# Reading a minibinder interface on the arginine repressor

The binder covers a largely hydrophobic face of a β-sheet in the arginine repressor from Pseudomonadota, along with one edge strand and the neighbouring loops and helices. It is a mostly helical minibinder of 92 residues, with a short strand that lies along that edge.

Target sequence: MRPCRNFMHQHAPPRPDHSAPARREALRRIIAGGGIGRQRDLVRLLGRAGYRATQSSVSRDLRELGVAKQGDHYVLPAAAAPAPLDFAAVAAFVRGIEPAGPCLTVIRTGIGSAQSVAIVLDRAAWPECVGTLSGDDTIFVATRDRSAQRRLLTRLRQHFRV

Starting binder: SIEELFSRNFRIFFAASPALDKSFQEIGEEELEEKMEAFLFGSGSPSIKSLSKEEKKELVRIAFREFSKVLSEKGKKKLEKVFKRILKKISS

A model of the two together, with the target as the first chain:
């Protein structure tokens, strides 16, 4: 499902396009990292990542991804909910949280709920959380070391009360 | 298609992190196998539960391809060992 498009300063005209899946995925990753509010910064960061990018190609990619602005920053479509309520909205889906070795933490959820929880975690952008994978009812969260894992567990248990 | 099912039921979302690779290298092989089996097949989802043996093997191969995009050679080698054991279990 394609989420609603946010209003932008400048509106590029619609164009038929054969999207470049690899460039679009790189753009998605850059936006997920947060803090980007200008198309020229997206073009620059894609160039630094090794992709040919222009303002017009980035504009088409943003439209294809359904990217919106929230305040002064680009956000991915699944981040429409207000940030303070995101944890409360998904807390009921969390069934358990446990470490798996020193750097991996496993979050169990209800059936079909892992992606919704993982999106909230990605939006939180906690410095301890350096990567996530989500399946149907399971999320893996990577941390740099055991100390970061302990801090992550504290944050998770505070927000999800498990 | 199994590609489409993977995209629908699994999300690989990275904020540019090498730490997942370190985590996969540091966790024990048997524990990683158990967690990866639960990750891929532990859900109650009807679309995953209804897969044939050959479809489950294809899901494992797709998952390996996608995870390998963010792993070092050491991480890939370890995950390959784990996924080969999972594939053997599916075949038996």
């Amino acid at each position: 499902m394609r989420p609603c498009r946010n209003f932008m300063h400048q509106h590029a005209p619609p164009r038929p396009d054969h999207s470049a899946p690899a460039r679009r995925e790189a753009l998605r990753r850059i936006i997920a990292g947060g803090g980007i509010g200008r198309q020229r910064d997206l073009v620059r960061l894609l160039g630094r990542a090794g992709y040919r990018a222009t303002q017009s190609s980035v504009s088409r990619d943003l439209r294809e991804l359904g990217v919106a602005k929230q305040g002064d920053h680009y956000v991915l479509p699944a981040a429409a909910a207000p940030a303070p309520l995101d944890f409360a909205a998904v807390a009921a889906f969390v069934r358990g949280i446990e470490p798996a070795g020193p750097c991996l933490t496993v979050i169990r959820t209800g059936i079909g709920s892992a992606q919704s929880v993982a999106i909230v975690l990605d939006r939180a952008a906690w410095p301890e959380c350096v990567g996530t994978l989500s399946g149907d009812d399971t999320i893996f969260v990577a941390t740099r070391d055991r100390s970061a894992q302990r801090r992550l567990l504290t944050r998770l248990r505070q927000h999800f009360r498990v | 298609s199994i590609e489409e099912l993977f995209s629908r039921n699994f999300r690989i979302f990275f904020a540019a992190s090498p730490a997942l690779d370190k985590s996969f290298q540091e966790i024990g092989e048997e524990e990683l196998e158990e967690k990866m089996e639960a990750f891929l097949f532990g859900s109650g989802s009807p679309s995953i539960k209804s897969l044939s043996k050959e479809e489950k093997k294809e899901l494992v191969r797709i998952a390996f391809r996608e995870f390998s995009k963010v792993l070092s050679e050491k991480g890939k080698k370890k995950l390959e060992k784990v996924f080969k054991r999972i594939l053997k279990k599916i075949s038996s």

All structures and effects on binding here are computed, not measured, and reflect how a structure prediction model judges the interface. Each variant makes one or two swaps in the incumbent, the best binder so far, and is compared with it.

## 1. F10Q/S23Y

Binder Phe10, in a loop, rests on target Gly135. Ser23, in the binder's second helix, touches target Cys103 and Leu104 and hydrogen-bonds to the Cys103 backbone. Predicted binding to the target after F10Q/S23Y is reduced, so the starting design stays. The model cannot place this variant reliably. Tyrosine may be too large for the serine's niche, but either swap could be responsible.

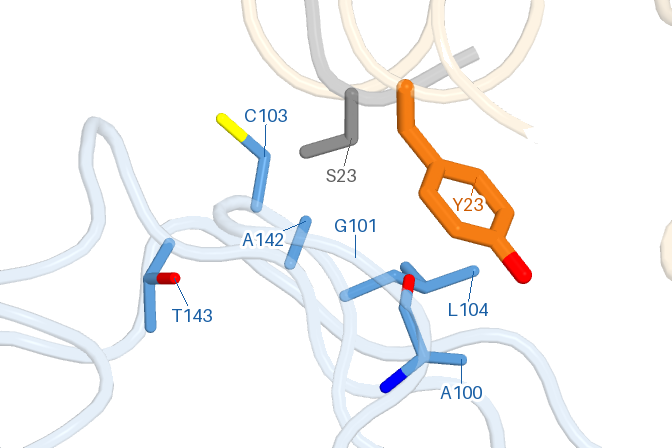
S23Y near target Ala100, Cys103 and Leu104, with the old side chain gray, the new one orange and target residues blue. Each close-up shows one of several predicted models, with close polar atoms joined by dashes; the text counts only contacts that most of the models share.

## 2. E31R

Glu31, in the binder's third helix, leans on target Ala100. The computed binding call for E31R is a loss, and the swap is dropped. No dependable pose emerges. Arginine might seem suited to the target's nearby Glu98, but reversing the charge could also disturb the binder's own helix; the contacts do not tell us.

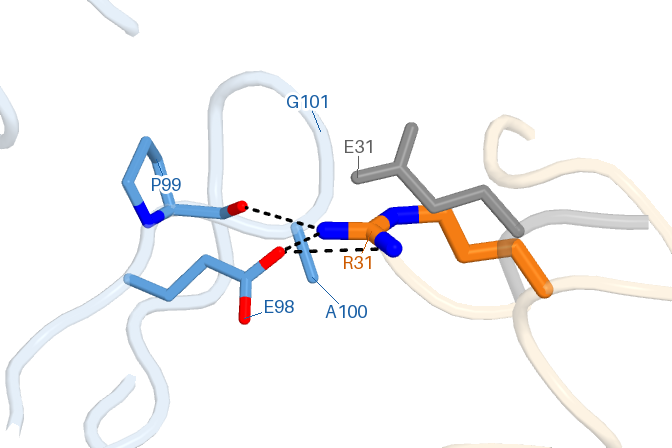
E31R beside target Glu98, Pro99 and Ala100.

## 3. I27L/F39K

Binder Ile27, in a loop, touches target Ala100. Phe39, in the third helix, lies across target Leu133, Ser134, Gly135, Thr138 and Phe140. Introducing I27L/F39K is expected to lower binding, and the incumbent holds. The placement becomes uncertain. Burying a lysine charge against this hydrophobic patch is the likelier cost, although the milder I27L is not tested separately.

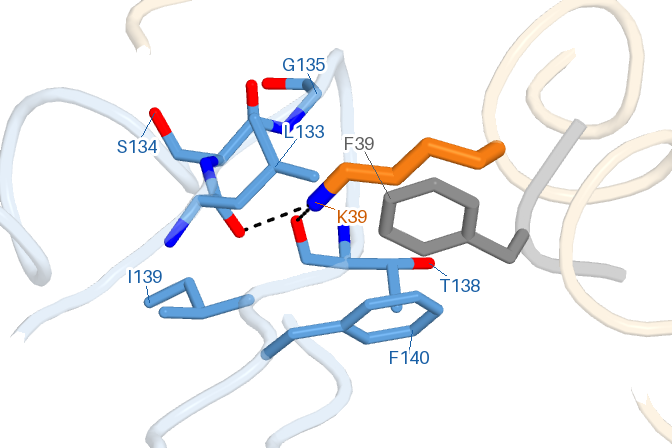
F39K over target Leu133, Thr138 and Phe140.

## 4. I27Q/G44Y

Ile27 again starts against target Ala100, while binder Gly44, in another loop, only grazes target Ile111, Asp136 and Asp137. In this model, I27Q/G44Y appears to leave the binder worse at binding, so neither swap is kept. The pose is unresolved. Glutamine may weaken a nonpolar contact, or the loop may need glycine's flexibility.

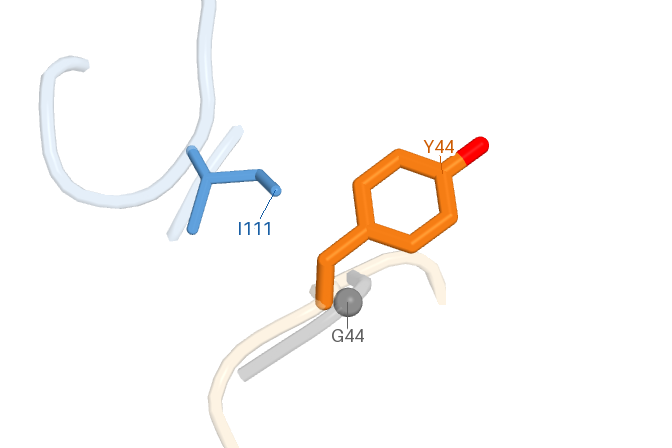
G44Y near target Ile111.

## 5. F13N

Phe13, on the binder's strand, presses its ring against target Asp122. For F13N, predicted binding is higher, and this variant becomes the incumbent. Asn13 still touches Asp122, now hydrogen-bonds to it, and also pairs its backbone with target Thr132. An amide can donate a hydrogen bond to a carboxylate, which phenylalanine cannot, and that probably explains the gain. As a lone swap, F13N earns the credit.

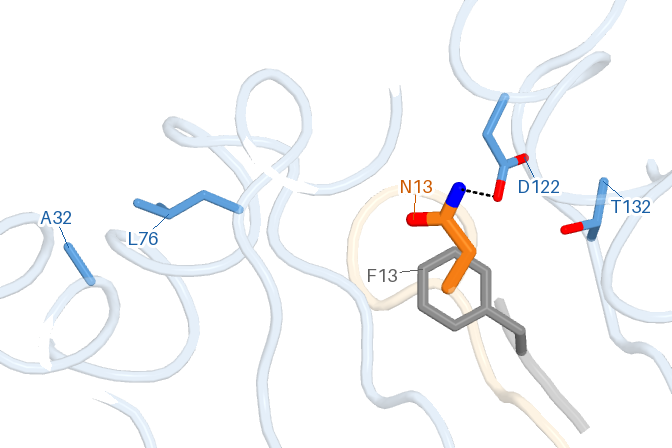
F13N with target Asp122 and Thr132.

## 6. E26Y/F39L

Glu26, in the binder's second helix, touches target Pro102, and Phe39 covers the patch from target Leu133 to Phe140. The predicted effect of E26Y/F39L on binding is strongly favorable, and both swaps join the incumbent. Tyr26 reaches target Cys103 as well as Pro102. Leu39 gives up Gly135 but retains Leu133, Ser134, Thr138 and Phe140. Leucine may fit the patch more comfortably, and aromatic rings often pack well on proline, but this pair cannot separate the two ideas.

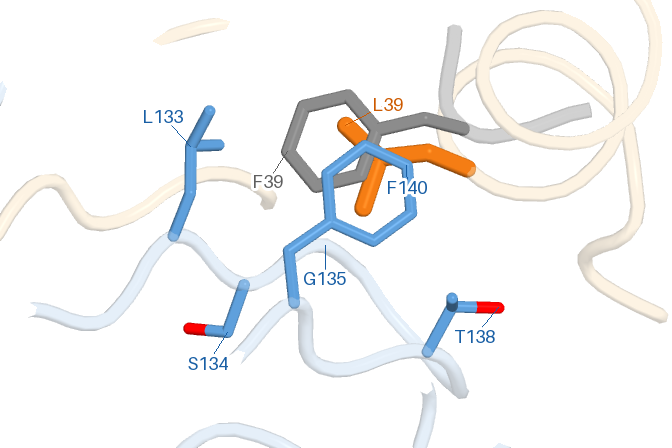
F39L against target Leu133, Ser134, Thr138 and Phe140.

## 7. S23Y/L39A

Binder Ser23 nestles against target Cys103 and Leu104, and Leu39 sits on the patch around target Leu133 and Phe140. Predicted binding after S23Y/L39A is sharply reduced, and the incumbent stands. The model finds no convincing arrangement. Alanine probably leaves the patch uncovered, while tyrosine may crowd a tight site.

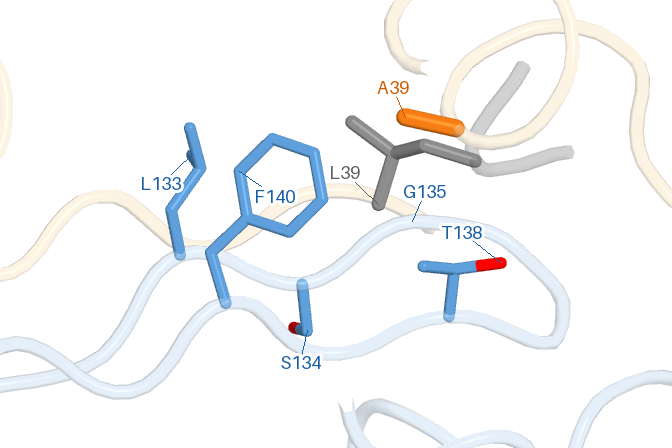
L39A facing target Leu133, Thr138 and Phe140.

## 8. F14P/K35Y

Phe14, at the start of the binder's second helix, contacts target Val67, Ala68, Lys69 and Tyr74. Lys35, in the third helix, forms a salt bridge with target Glu98 and lies along Ala100, Val106 and Phe140. The computed call for F14P/K35Y is a large loss, and both are discarded.

Pro14 makes no consistent target contact. Tyr35 keeps the lysine's neighbours but replaces the salt bridge with a neutral hydrogen bond, and binder Glu31 leaves target Ala100. The lost charge pair may matter, as may proline's rigid backbone, which lacks an amide hydrogen.

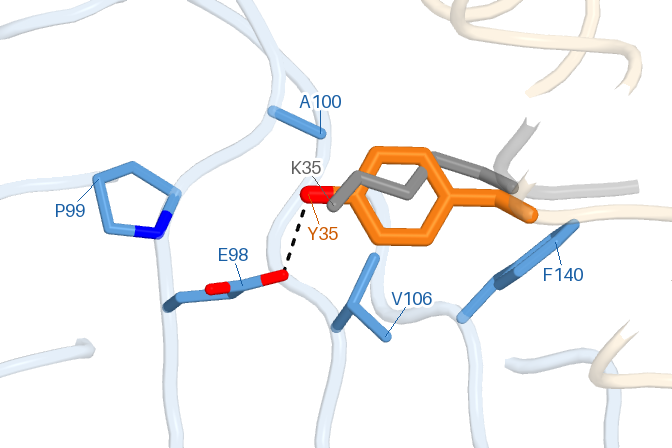
K35Y among target Glu98, Ala100, Val106 and Phe140.

## 9. R8A/F67N

Arg8, in the binder's first helix, makes a backbone hydrogen bond to target Gln115. Phe67, in its fifth helix, touches target Leu133. Introducing R8A/F67N is expected to lower binding greatly, so the incumbent remains. No trustworthy pose results. Alanine can still make backbone bonds, so suspicion leans toward Asn67, a polar group in a hydrophobic setting, though neither swap is isolated.

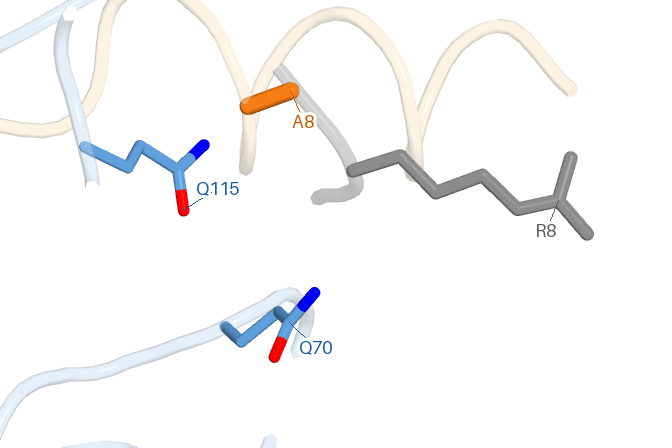
R8A near target Gln70 and Gln115, with the variant laid onto the earlier design's pose.

## 10. L20F/S23W

Both positions lie in the binder's second helix: Leu20 touches target Leu133 and Ala142, and Ser23 sits against Cys103 and Leu104. In this model, L20F/S23W appears to leave the binder much worse at binding, and it is set aside.

Phe20 adds target Leu104, Gly131 and Thr132. Trp23 touches Leu104 and Phe140, and bonds to the backbone of Ala100 instead of Cys103. Meanwhile binder Phe24, Tyr26 and Ile27 lose their contacts with target Phe140, Cys103 and Ala100, respectively. The two large rings seem to prop the helix away from the sheet, gaining contacts at their neighbours' expense.

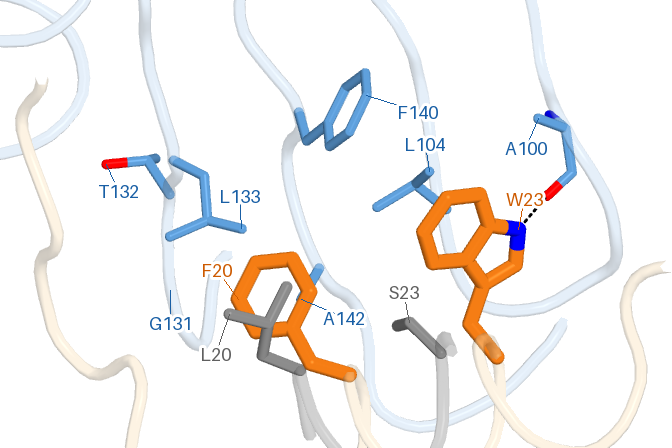
L20F/S23W against target Ala100, Leu104, Leu133, Phe140 and Ala142.

## 11. A19V/L39W

Ala19, in the binder's second helix, touches target Val130, and Leu39 occupies the target's Leu133 and Phe140 patch. For A19V/L39W, predicted binding is higher, making this the new incumbent.

Val19 extends to target Ala142 and Arg144. Trp39 keeps the leucine's contacts, reaches Gly135 and hydrogen-bonds to the Leu133 backbone. Tryptophan plausibly suits a strand edge because it combines a broad nonpolar face with a hydrogen-bond donor, though valine's extra packing may contribute too.

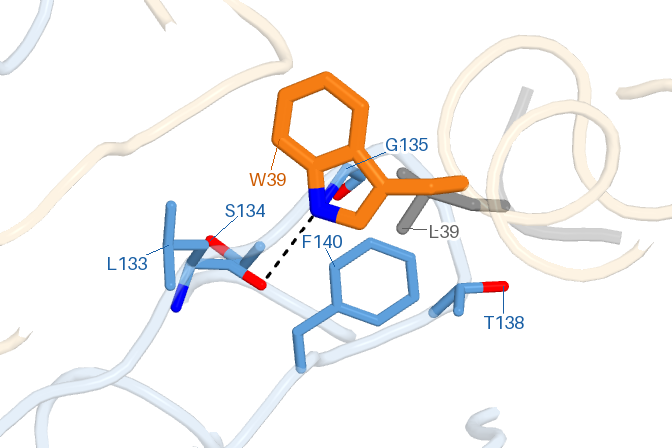
L39W on target Leu133, Gly135, Thr138 and Phe140.

## 12. F10H/S17L

Binder Phe10 rests on target Gly135, and Ser17, in the second helix, touches target Arg63. The predicted effect of F10H/S17L is favorable, and both are carried forward.

His10 keeps the Gly135 contact, while Leu17 packs against target Leu133. Nearby, binder Val19 trades target Arg144 for Cys103 and Thr143, and Leu20 takes over the Leu104 contact from Phe24. A fuller hydrophobic cluster around Leu133 is a plausible reason, although the swaps arrive together.

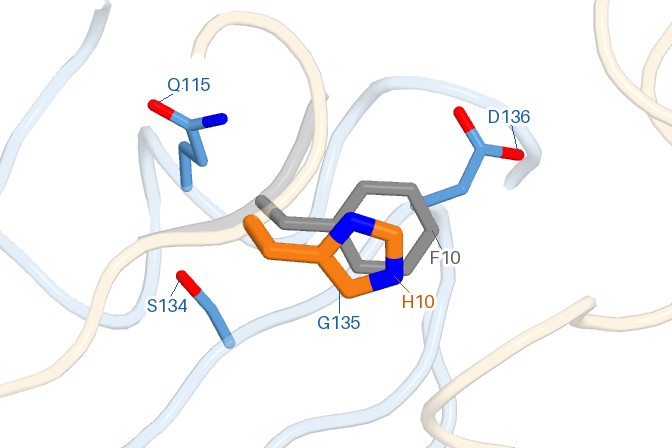
F10H beside target Gln115, Ser134 and Gly135.

## 13. R11H/I12E

Arg11, on the binder's strand, forms a salt bridge with target Asp122, hydrogen-bonds to Gln70 and touches Ala68, Gln115 and Ile119. Its backbone pairs with Ser134. Binder Ile12 touches target Leu133 and pairs with the Lys69 backbone. Predicted binding after R11H/I12E is reduced, and the incumbent is retained.

His11 keeps the Ser134 pairing and bonds to Gln115, but the salt bridge is gone. Glu12 hardly reaches Leu133, and binder Asn13 loses its pairing with target Thr132. Histidine probably lacks the reach and charge needed here, and glutamate is a poor partner for leucine.

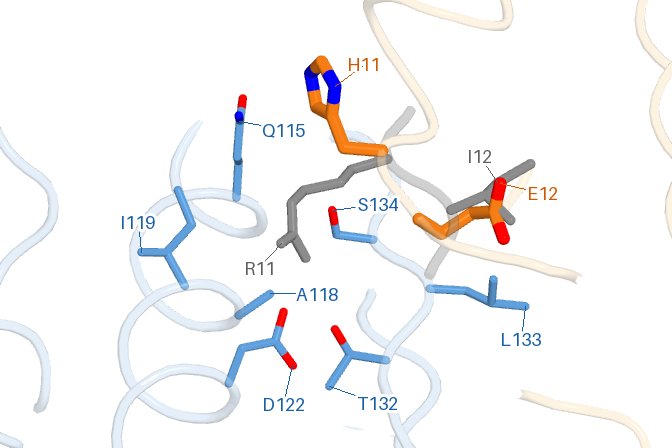
R11H/I12E near target Gln115, Asp122, Leu133 and Ser134.

## 14. H10F/Y26E

Binder His10 lies on target Gly135, and Tyr26 on target Gly101 and Pro102. The computed call for H10F/Y26E, which restores two starting residues, is essentially no change, so the incumbent stays. Phe10 still covers Gly135, Glu26 only brushes Pro102, and binder Ser23 loses some contact with the target. Unless the effects cancel, either ring serves at position 10, which hints that S17L mattered more in variant 12.

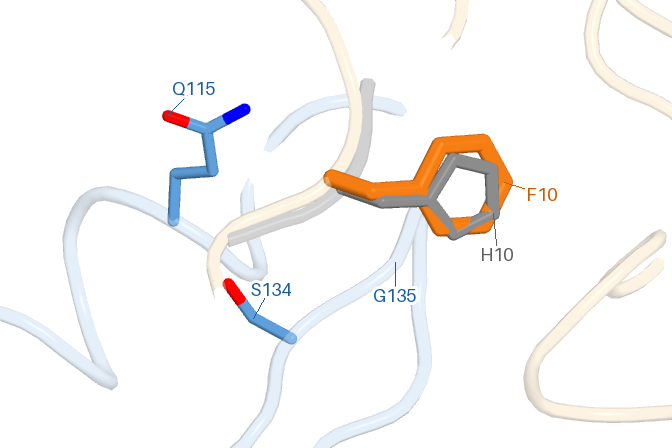
H10F beside target Ser134 and Gly135.

## 15. S23Y/A38H

In the incumbent, Ser23 hydrogen-bonds to the backbone of target Ala100, Cys103 and Leu104. Ala38, in the binder's third helix, touches target Thr138 and bonds to it through its backbone. Introducing S23Y/A38H is expected to lower binding, and neither is adopted.

Of the serine's hydrogen bonds, Tyr23 retains only that to Ala100. His38 keeps its backbone bond but loses the packing, and binder Lys22 and Phe24 leave target Cys103 and Phe140. Every variant with a ring at position 23 has fared worse, which suggests limited room, though each carries a second swap.

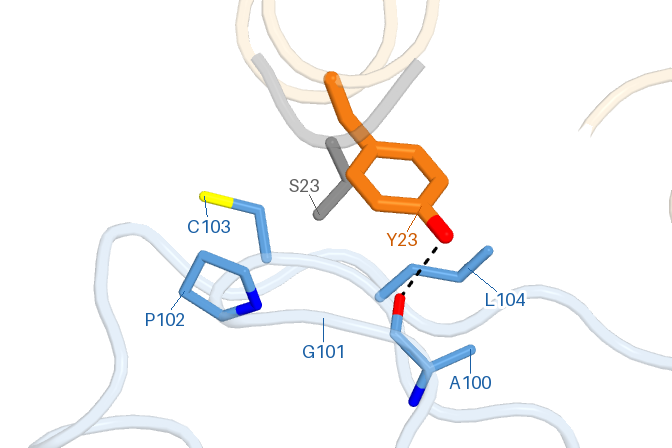
S23Y by target Ala100, Cys103 and Leu104.

## 16. F14W/A15N

Binder Phe14 now touches target Leu62, Arg63 and Tyr74 and pairs with the Val67 backbone. Its neighbour Ala15 skims target Arg63, Gly66 and Val130. In this model, F14W/A15N appears to leave the binder no better or worse at binding, and the incumbent continues.

The pose shifts, Trp14 finds no lasting contact, and Asn15 merely skims Val130. The contacts do not explain why this costs so little. It does suggest that losing Phe14's contacts is not enough to account for variant 8.

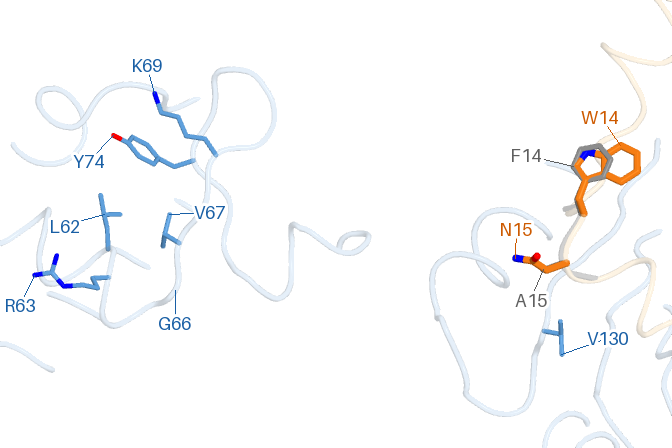
F14W/A15N near target Leu62, Arg63, Val67, Tyr74 and Val130.

## 17. Y26E

Binder Tyr26 lies on target Gly101 and Pro102. For Y26E alone, predicted binding is steady, and the incumbent keeps its tyrosine. Glu26 still touches Pro102, so the ring seems dispensable. That points toward F39L as the main source of the gain in variant 6, though the surrounding binder has since changed.

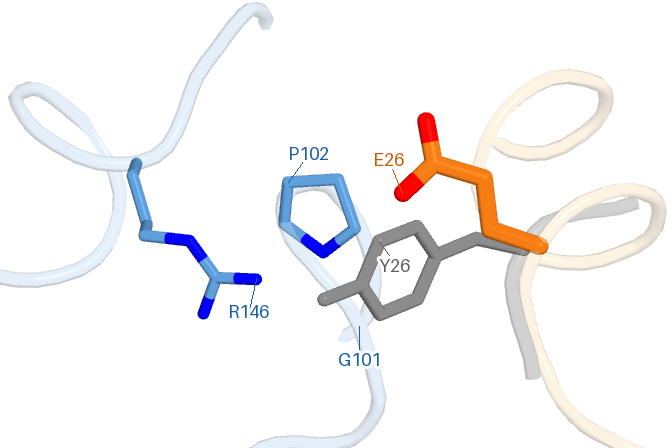
Y26E beside target Gly101 and Pro102.

## What the predictions favor

The best design is variant 12, which differs from the start by F10H/F13N/S17L/A19V/E26Y/F39W. It is predicted to bind far better, and its interface is modelled with confidence.

Final binder: SIEELFSRNHRINFAALPVLDKSFQYIGEEELEEKMEAWLFGSGSPSIKSLSKEEKKELVRIAFREFSKVLSEKGKKKLEKVFKRILKKISS

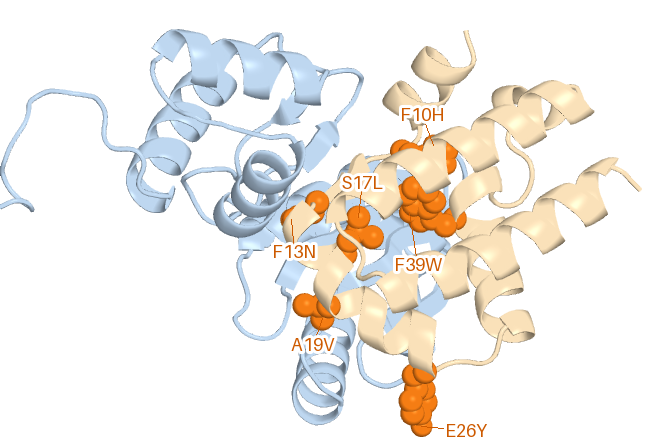
The final complex, with the target pale blue, the binder pale orange and side chains that differ from the start shown as orange spheres.

The predictions favor hydrophobic cover over the target's Leu133 and Phe140. Binder position 39 does well with leucine or tryptophan, supported by nonpolar residues at 12, 17, 19, 20, 24 and 67. Around that core, the target's acids are best met with polar partners: binder Arg11 and Asn13 for Asp122, and Lys35 for Glu98. The binder's strand should keep its backbone pairing with target Thr132 and Ser134, and position 23 appears to need a small hydrogen-bonding residue such as serine. Positions 10 and 26 are more forgiving, accepting histidine or phenylalanine, and tyrosine or glutamate, respectively.

The same predictions argue against lysine or alanine at binder position 39, polar residues at 12 or 67, proline at 14, arginine at 31, and large rings crowding 20 and 23. Most of these lessons come from paired swaps and remain inferences. The clearest single gain is Asn13, which offers a target carboxylate a hydrogen bond in place of a nonpolar ring.